The target is the response regulator NasT from Butyrivibrio: MANVVVAFAKDTDSGNFKNILVRRGFNVAAVCNSGAQALTAMENLGNGVIVCGYRLGDMICEELAADLPSYFQMLLIASPSKLEEVDLPENVISLQTPLQTDVLVSTLNMMLEGVSRKRRKSRENNKRERTEKEKETIRKAKELLMERHKMTEPEAHHYLQKCSMDSGTGIVEAAEMIISLNSV

The starting binder is a nanobody, numbered sequentially along its chain: QVQLVESGGGLVQAGGSLRLSCAASGFFFFVLTTWWYRQAPGKEREWVAAIRLFPERTWYADSVKGRFTISRDNAKNTVYLQMNSLKPEDTAVYYCNVRVLDLGGRRKRYWGQGTQVTVSA

Predicted complex (target, then binder):
């Protein structure tokens, strides 16, 4: 089940959105007042949507959007004037205030379905048979990690998986980057 | 341990250009996102630009959009901030900040020491 994180600078806003969304059957996994708090909460969640305002206690929405975990999207709630001031990347959808609850719910459902499909497709692609070149690339990256950092093979494999998930890349791409950073 | 070295700051006339560099050292980490911030005397730090590694994406503050360009050289593990059409209002210490995945698989942020940019009228 995809997760919803609610993040607004004011406790009253976070509480209001939480209540609306819980009543409508959404899994609100965290309620936050800062971007740092929200990033920490999302770190261990598989996929989802963060519903947030323009400014949080420690950062603005653009800062947060740049570092979202790869299977999270942002639903930005802000005034029309504020929305004209922001550069919204593809992982951000916005809704302007004043907000109708049915618009919020339908938009959030669409986004949650989208991130769930994207996550499933990525997992299926990672299970597909790899070429010999791709297998060699993964092996070389693991060998570098094992030799230079005294990792066991399972630890090196786990690190590659974490890199892949955290960066939103395939495991072969993550392995290529590790090799490149260590080829000096 | 991650170390960041900013360079490229200096004194420039209004309308001029500078290119800042943020070079990350450390062979055993995965740089995820790099931000540029700036802080003018007596003002709060403000965000300027960001670049995410994969897929490559860039973001800019409205005050610099169209004038500044952030880019990355993966082979050098270096992020650049190209600053064109500079204005006196751009005068500040510029800092880079990176988010990495350390060898324990944990997300960590690191700051550079900053580089001074001064734009004279």

All structures and binding effects here are model predictions, so experiments might show something different.

## Phe29Gly

What happens when Phe29Gly removes a ring from the binder's CDR1? The variant is predicted to bind worse, so the starting design remains the running best. The ring only grazes target Tyr159 and Leu181, but without it the neighbouring binder Phe28 loses its packing against target His149 and Asn182. Flexible glycine may loosen the loop.

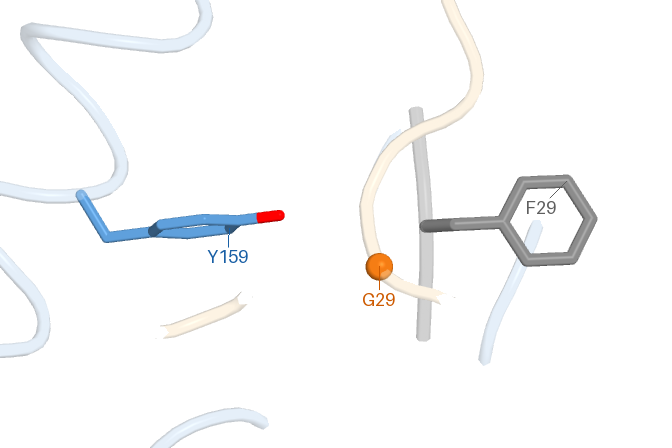
Phe29Gly beside target Tyr159, with the old side chain in gray, the new residue in orange and the target in blue. Dashes in these pictures mark polar contacts in a single prediction; only those that persist from model to model count as bonds in the text.

## Phe27Leu + Gly105Val

How does Phe27Leu + Gly105Val, spanning CDR1 and CDR3, fare? It brings a large predicted loss and is dropped. Originally, binder Phe27 brushes target Asn182, and binder Gly105 lies lightly against target Tyr159 and Lys162. The variant cannot be placed reliably on the target, so contacts cannot explain the loss or assign it to either substitution.

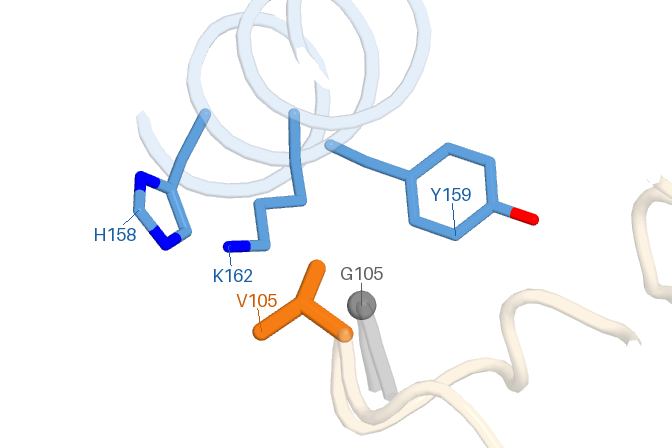
Gly105Val with target His158, Tyr159 and Lys162.

## Phe27Tyr + Thr33Tyr

What do two CDR1 tyrosines, Phe27Tyr + Thr33Tyr, do? They are expected to hurt greatly and are not kept. Binder Thr33 rests against target Ala66 and hydrogen-bonds to its backbone and to target Asp67, while binder Phe27 makes little contact. A bulky ring may not fit where threonine sits, but the variant has no trustworthy bound structure and neither substitution is isolated.

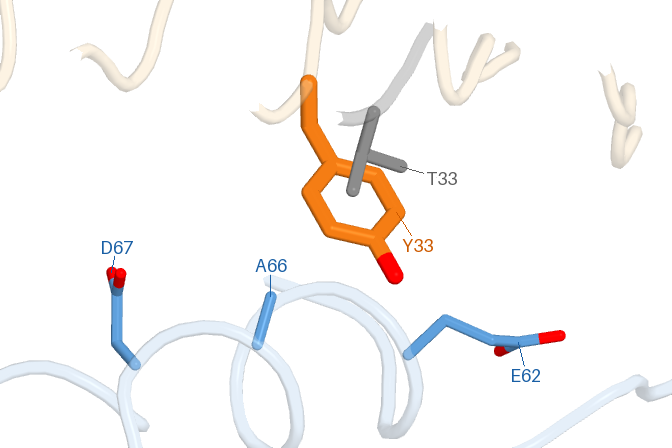
Thr33Tyr with target Glu62, Ala66 and Asp67.

## Pro55Ala

What follows from Pro55Ala in CDR2? It gives a predicted gain and becomes the running best. Neither residue makes lasting contact with the target. Next door, binder Phe54 gains packing against target Ser167, while binder Leu101 loses contact with target Asp166. The effect is probably indirect: removing proline's backbone constraint may let CDR2 settle more comfortably.

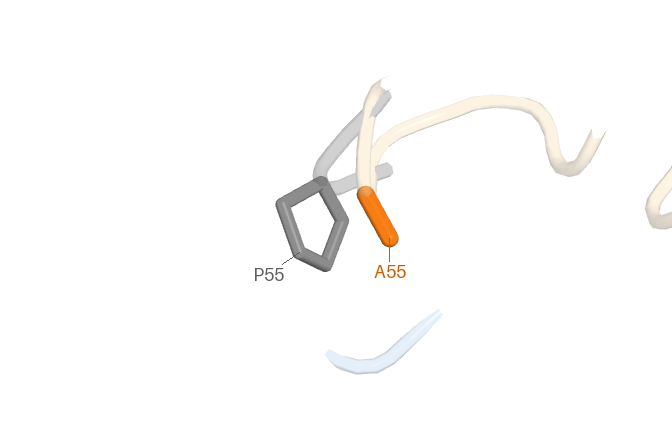
Pro55Ala, with no target residue close enough to be drawn.

## Gly105Leu

How does Gly105Leu in CDR3 compare? It is predicted to bind worse, so glycine stays. Leucine packs against target His158, Tyr159 and Lys162, a surface that glycine hardly reaches. Elsewhere, contacts shift both ways, with binder Thr33 and Arg107 losing hydrogen bonds to the target backbone. The added packing may come at the expense of a loop shape that glycine allows.

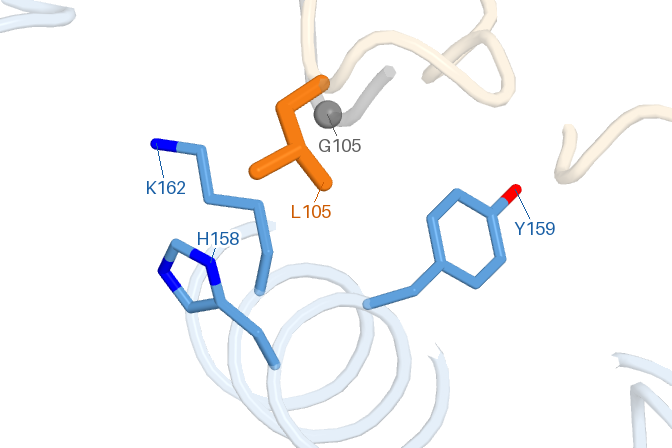
Gly105Leu with target His158, Tyr159 and Lys162.

## Phe30Met

What is the effect of Phe30Met in CDR1? A large predicted loss rules it out. Binder Phe30 nestles among target Cys163, Ser167, Ala174, Met177 and Ile178, a mostly nonpolar helical patch. With methionine, no dependable bound arrangement emerges. This suggests that hydrophobicity alone is insufficient and that the patch suits a broad, rigid ring.

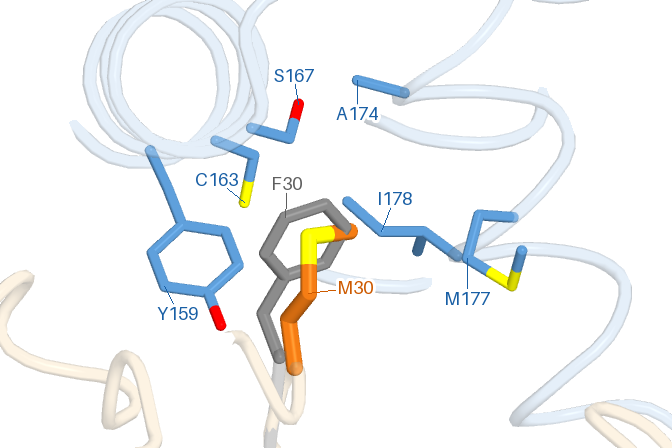
Phe30Met with target Tyr159, Cys163, Ser167, Ala174, Met177 and Ile178.

## Phe54Ser

What happens with Phe54Ser in CDR2? Predicted binding is about unchanged, and the running best keeps phenylalanine. The ring lies against target Ser167, Thr169 and Met177, whereas serine holds no consistent contact. That packing apparently adds little on balance, a reminder that a residue can touch the target without being essential.

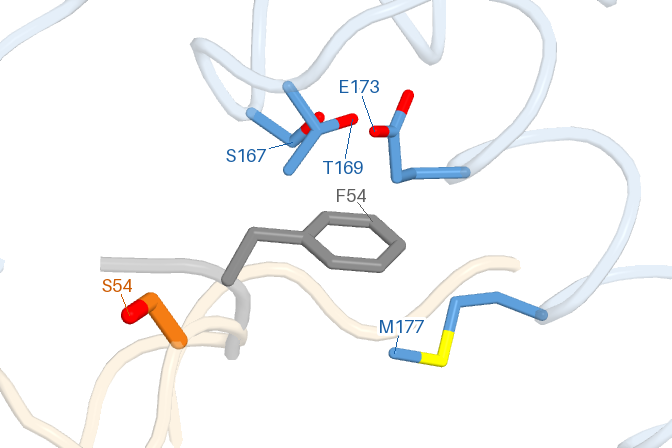
Phe54Ser with target Ser167, Thr169, Glu173 and Met177.

## Leu53Trp + Leu103Pro

How does Leu53Trp + Leu103Pro, spanning CDR2 and CDR3, fare? It is predicted to bind far better, and both substitutions join Pro55Ala in the running best. Binder Trp53 keeps leucine's contact with target Met177 and extends to target Leu181. Binder Pro103 retains target Met151 but gives up His149.

In the binder's CDR1, Phe29 now meets target His149, and Phe30 gains packing and a backbone hydrogen bond with target Tyr159, although binder Phe28 loses some contacts. Tryptophan may cover the nonpolar surface more fully while proline stiffens CDR3, but their contributions cannot be separated.

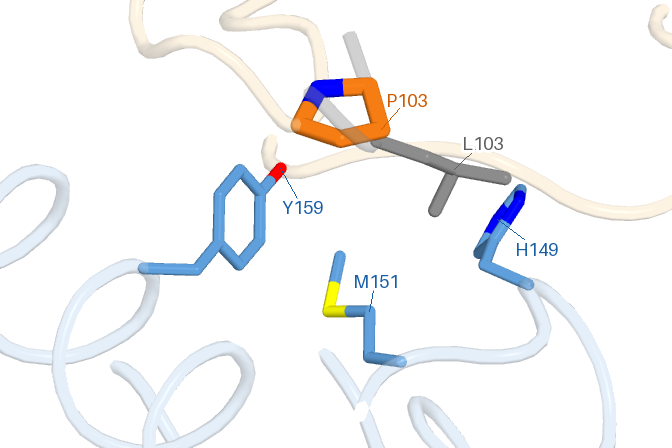
Leu103Pro with target His149, Met151 and Tyr159.

## Trp53Pro

What does Trp53Pro do in CDR2? It is expected to hurt greatly, so tryptophan stays. Packing against target Met177 and Leu181 gives way to glancing contact with target Ser167 and Met177. Binder Val31 and Trp35 also lose contacts. Proline probably leaves the nonpolar surface uncovered and may distort the loop as well.

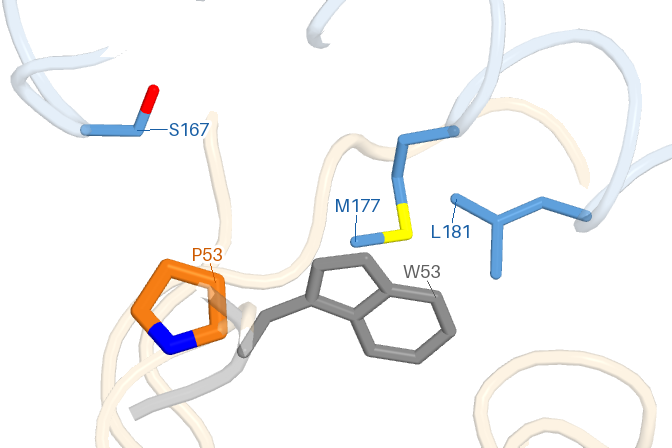
Trp53Pro with target Ser167, Met177 and Leu181.

## Phe27Tyr + Phe28Ser

What comes of Phe27Tyr + Phe28Ser in CDR1? The result is a predicted loss, and both phenylalanines stay. Binder Tyr27 still lies against target Arg148 and His149, and binder Ser28 still meets target Leu181. However, target Asn182 loses both its packing with position 27 and its hydrogen bond with the backbone of position 28, which may account for the loss.

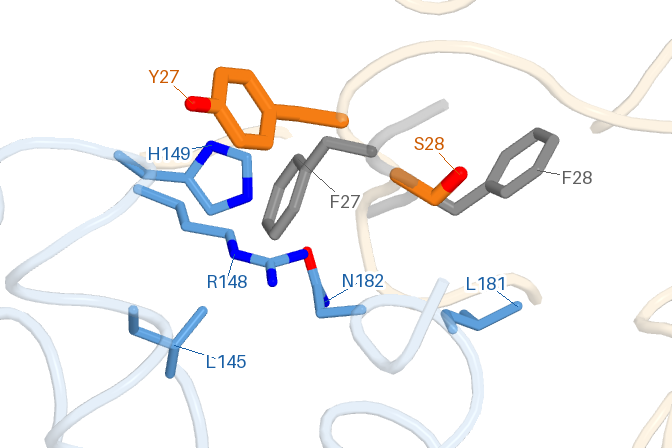
Phe27Tyr + Phe28Ser with target Leu145, Arg148, His149, Leu181 and Asn182.

## Leu32Phe

How does Leu32Phe in CDR1 compare? It is predicted to bind far worse and is set aside. Both side chains pack against target Asp166 and Ser167. With phenylalanine, though, target Asp166 loses its salt bridge to binder Arg107 and its contact with binder Leu101. The larger ring may disturb how CDR3 meets this acidic residue.

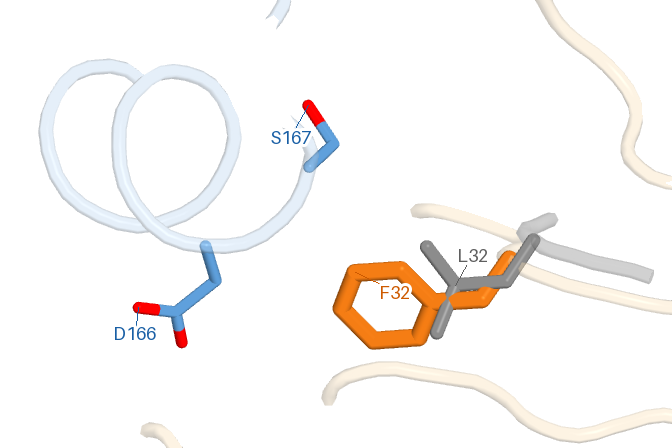
Leu32Phe with target Asp166 and Ser167.

## Phe30Val + Arg107Gln

What happens when Phe30Val + Arg107Gln alters CDR1 and CDR3? There is a large predicted loss, and neither is kept. Binder Val30 loses the ring's contacts with target Ser167 and Ala174, along with the backbone hydrogen bond to target Tyr159. Neutral binder Gln107 hydrogen-bonds to target Asp166 but cannot reproduce arginine's salt bridges to target Asp67 and Asp166. Either substitution could be costly.

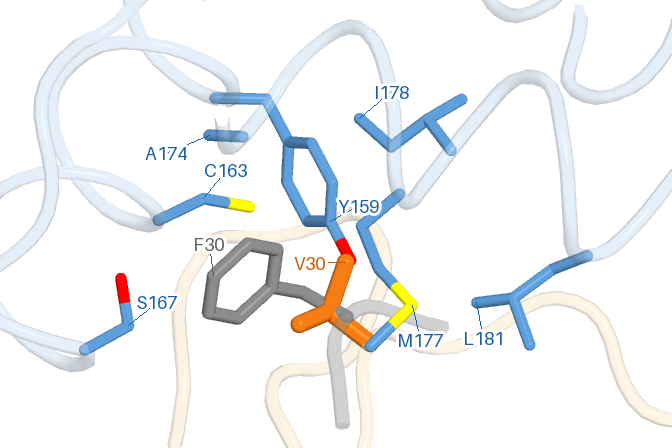
Phe30Val with target Tyr159, Cys163, Ser167, Ala174, Met177, Ile178 and Leu181.

## Arg57Leu + Asp102Met

What does removing charges from CDR2 and CDR3 with Arg57Leu + Asp102Met do? It is expected to hurt, leaving the running best unchanged. Binder Leu57 loses arginine's contact with target Glu90, while binder position 102 only skims target Tyr159 before and after. Binder Phe30 and Trp53 also shed some packing, so the cost may extend beyond the substituted positions.

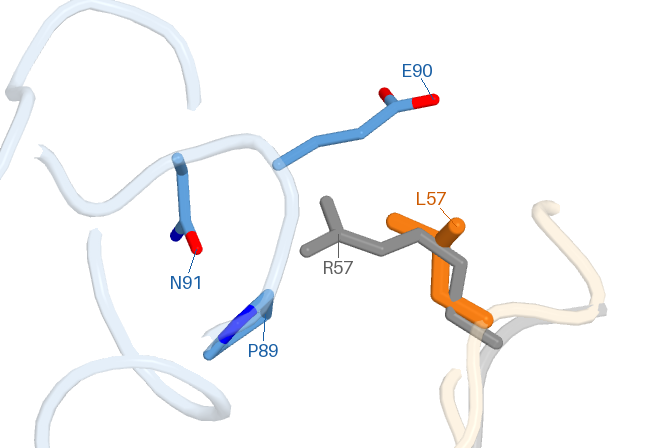
Arg57Leu with target Pro89, Glu90 and Asn91.

## Phe30Val + Trp53Leu

How does Phe30Val + Trp53Leu, in CDR1 and CDR2, turn out? It is predicted to bind far worse, so both rings stay. Binder Val30 no longer packs against target Ser167, Ala174 or Met177, and binder Leu53 keeps target Met177 but loses Leu181. Together, the smaller side chains appear to underfill this largely hydrophobic surface.

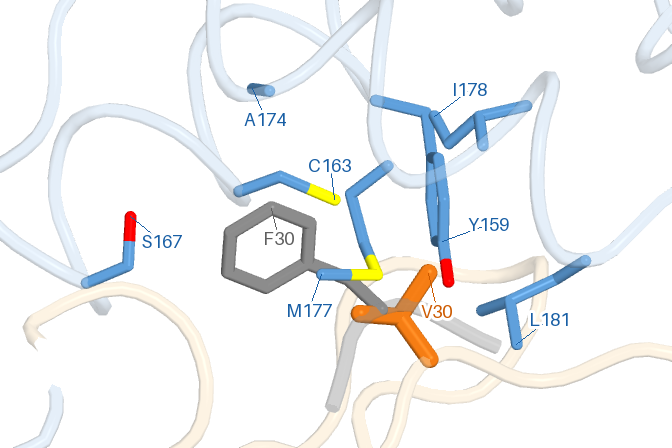
Phe30Val with target Tyr159, Cys163, Ser167, Ala174, Met177, Ile178 and Leu181.

## Leu101Tyr + Asp102His

What follows from Leu101Tyr + Asp102His in CDR3? The pair gives a large predicted loss and is discarded. Binder Tyr101 keeps the backbone hydrogen bond to target Tyr159 and the packing against Asp166, but loses target Cys163. Binder His102, like aspartate, makes little contact. Binder Phe30 loses packing too, perhaps because tyrosine crowds their shared patch, though histidine could also contribute.

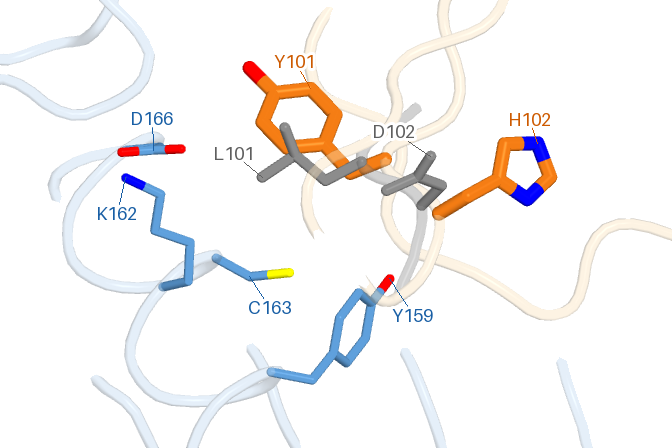
Leu101Tyr + Asp102His with target Tyr159, Lys162, Cys163 and Asp166.

## Phe29Leu + Phe30Leu

What do two CDR1 leucines, Phe29Leu + Phe30Leu, do? They are expected to hurt greatly and are not carried forward. Binder position 29 loses target His149. Binder Leu30 keeps only target Cys163 and Met177 from the ring's wider footprint, and the backbone hydrogen bond to target Tyr159 disappears. As with methionine and valine, the result fits a need for a ring at position 30.

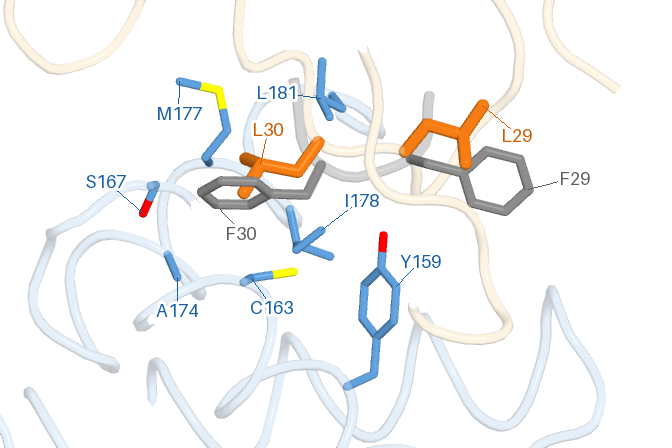
Phe29Leu + Phe30Leu with target Tyr159, Cys163, Ser167, Ala174, Met177, Ile178 and Leu181.

## Asp102Ser + Gly105Tyr

How does Asp102Ser + Gly105Tyr in CDR3 fare? It is predicted to bind far worse and is dropped. Binder Ser102 remains peripheral, while binder Tyr105 hydrogen-bonds to target His158 and packs against it, Tyr159 and Lys162. Meanwhile, binder Leu32 loses target Asp166 and Ser167, and binder Phe30 loses target Ile178. Bulk at position 105 may again add local contacts at CDR1's expense.

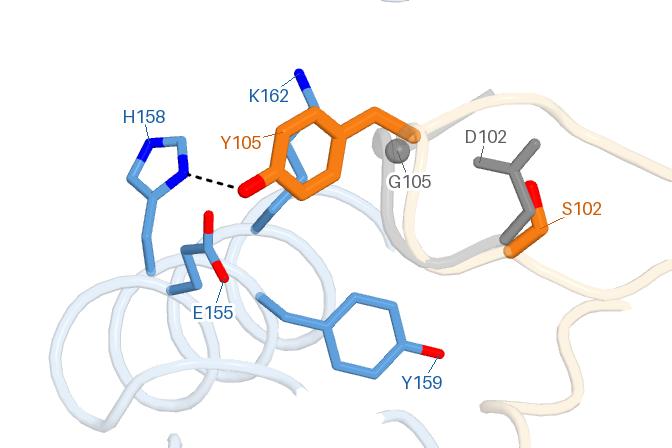
Asp102Ser + Gly105Tyr with target Glu155, His158, Tyr159 and Lys162.

## Arg99Lys

What is the effect of Arg99Lys in CDR3? It brings a large predicted loss, so arginine stays. Lysine preserves the salt bridge to target Asp67, so the local contacts do not explain the result. Elsewhere, binder Arg107 loses hydrogen bonds with target Glu43 and Asp67, and binder Trp35 loses target Glu63. Arginine's broad, flat charged group may help organize this network.

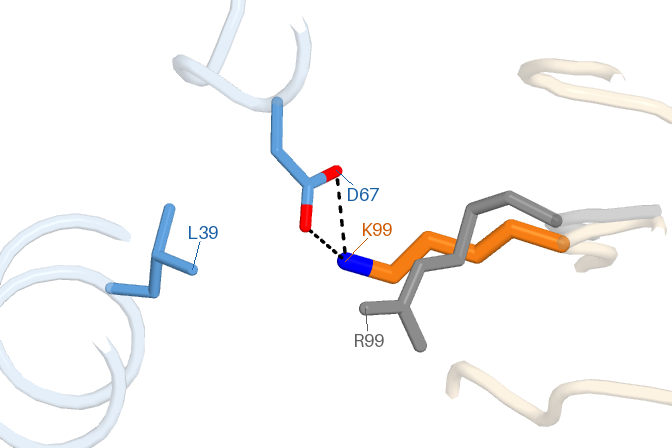
Arg99Lys with target Leu39 and Asp67.

## The overall best design

Which design comes out ahead? It carries Leu53Trp + Pro55Ala + Leu103Pro and is predicted to bind far better than the start, with moderate confidence in its modelled interface.

Its sequence is: QVQLVESGGGLVQAGGSLRLSCAASGFFFFVLTTWWYRQAPGKEREWVAAIRWFAERTWYADSVKGRFTISRDNAKNTVYLQMNSLKPEDTAVYYCNVRVLDPGGRRKRYWGQGTQVTVSA

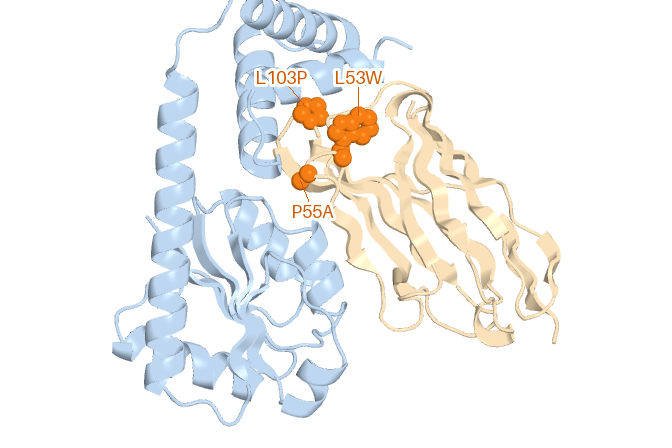
The whole final complex, with the target in pale blue, the binder in pale orange and the side chains that differ from the start as orange spheres.

What does NasT want from a binder? The predictions favor large aromatic side chains on its nonpolar helical surface. Binder Phe30 fits among target Tyr159, Cys163, Ala174, Met177 and Ile178, and binder Trp53 covers target Met177 and Leu181. Every variant that replaces either ring shows a large predicted loss. Nearby, around target Asp166, leucine is favored over an aromatic residue at binder position 32 and, less certainly, at 101.

For the acidic target residues Asp67 and Asp166, the predictions favor binder Arg99, which pairs with the first, and binder Arg107, which bridges both. Binder Trp35, Tyr37, Trp47, Arg52 and Trp59 supply packing and hydrogen bonds along target Ile60 to Leu68, although no variant tests them.

In the binder's loops, the predictions favor Ala55, Pro103 in combination with Trp53, and keeping the phenylalanines at positions 27 to 29, while the ring at 54 appears dispensable. They argue against adding bulk at Gly105 merely to gain contacts, and against assuming that similar chemistry is enough, as with lysine for Arg99 or methionine for Phe30.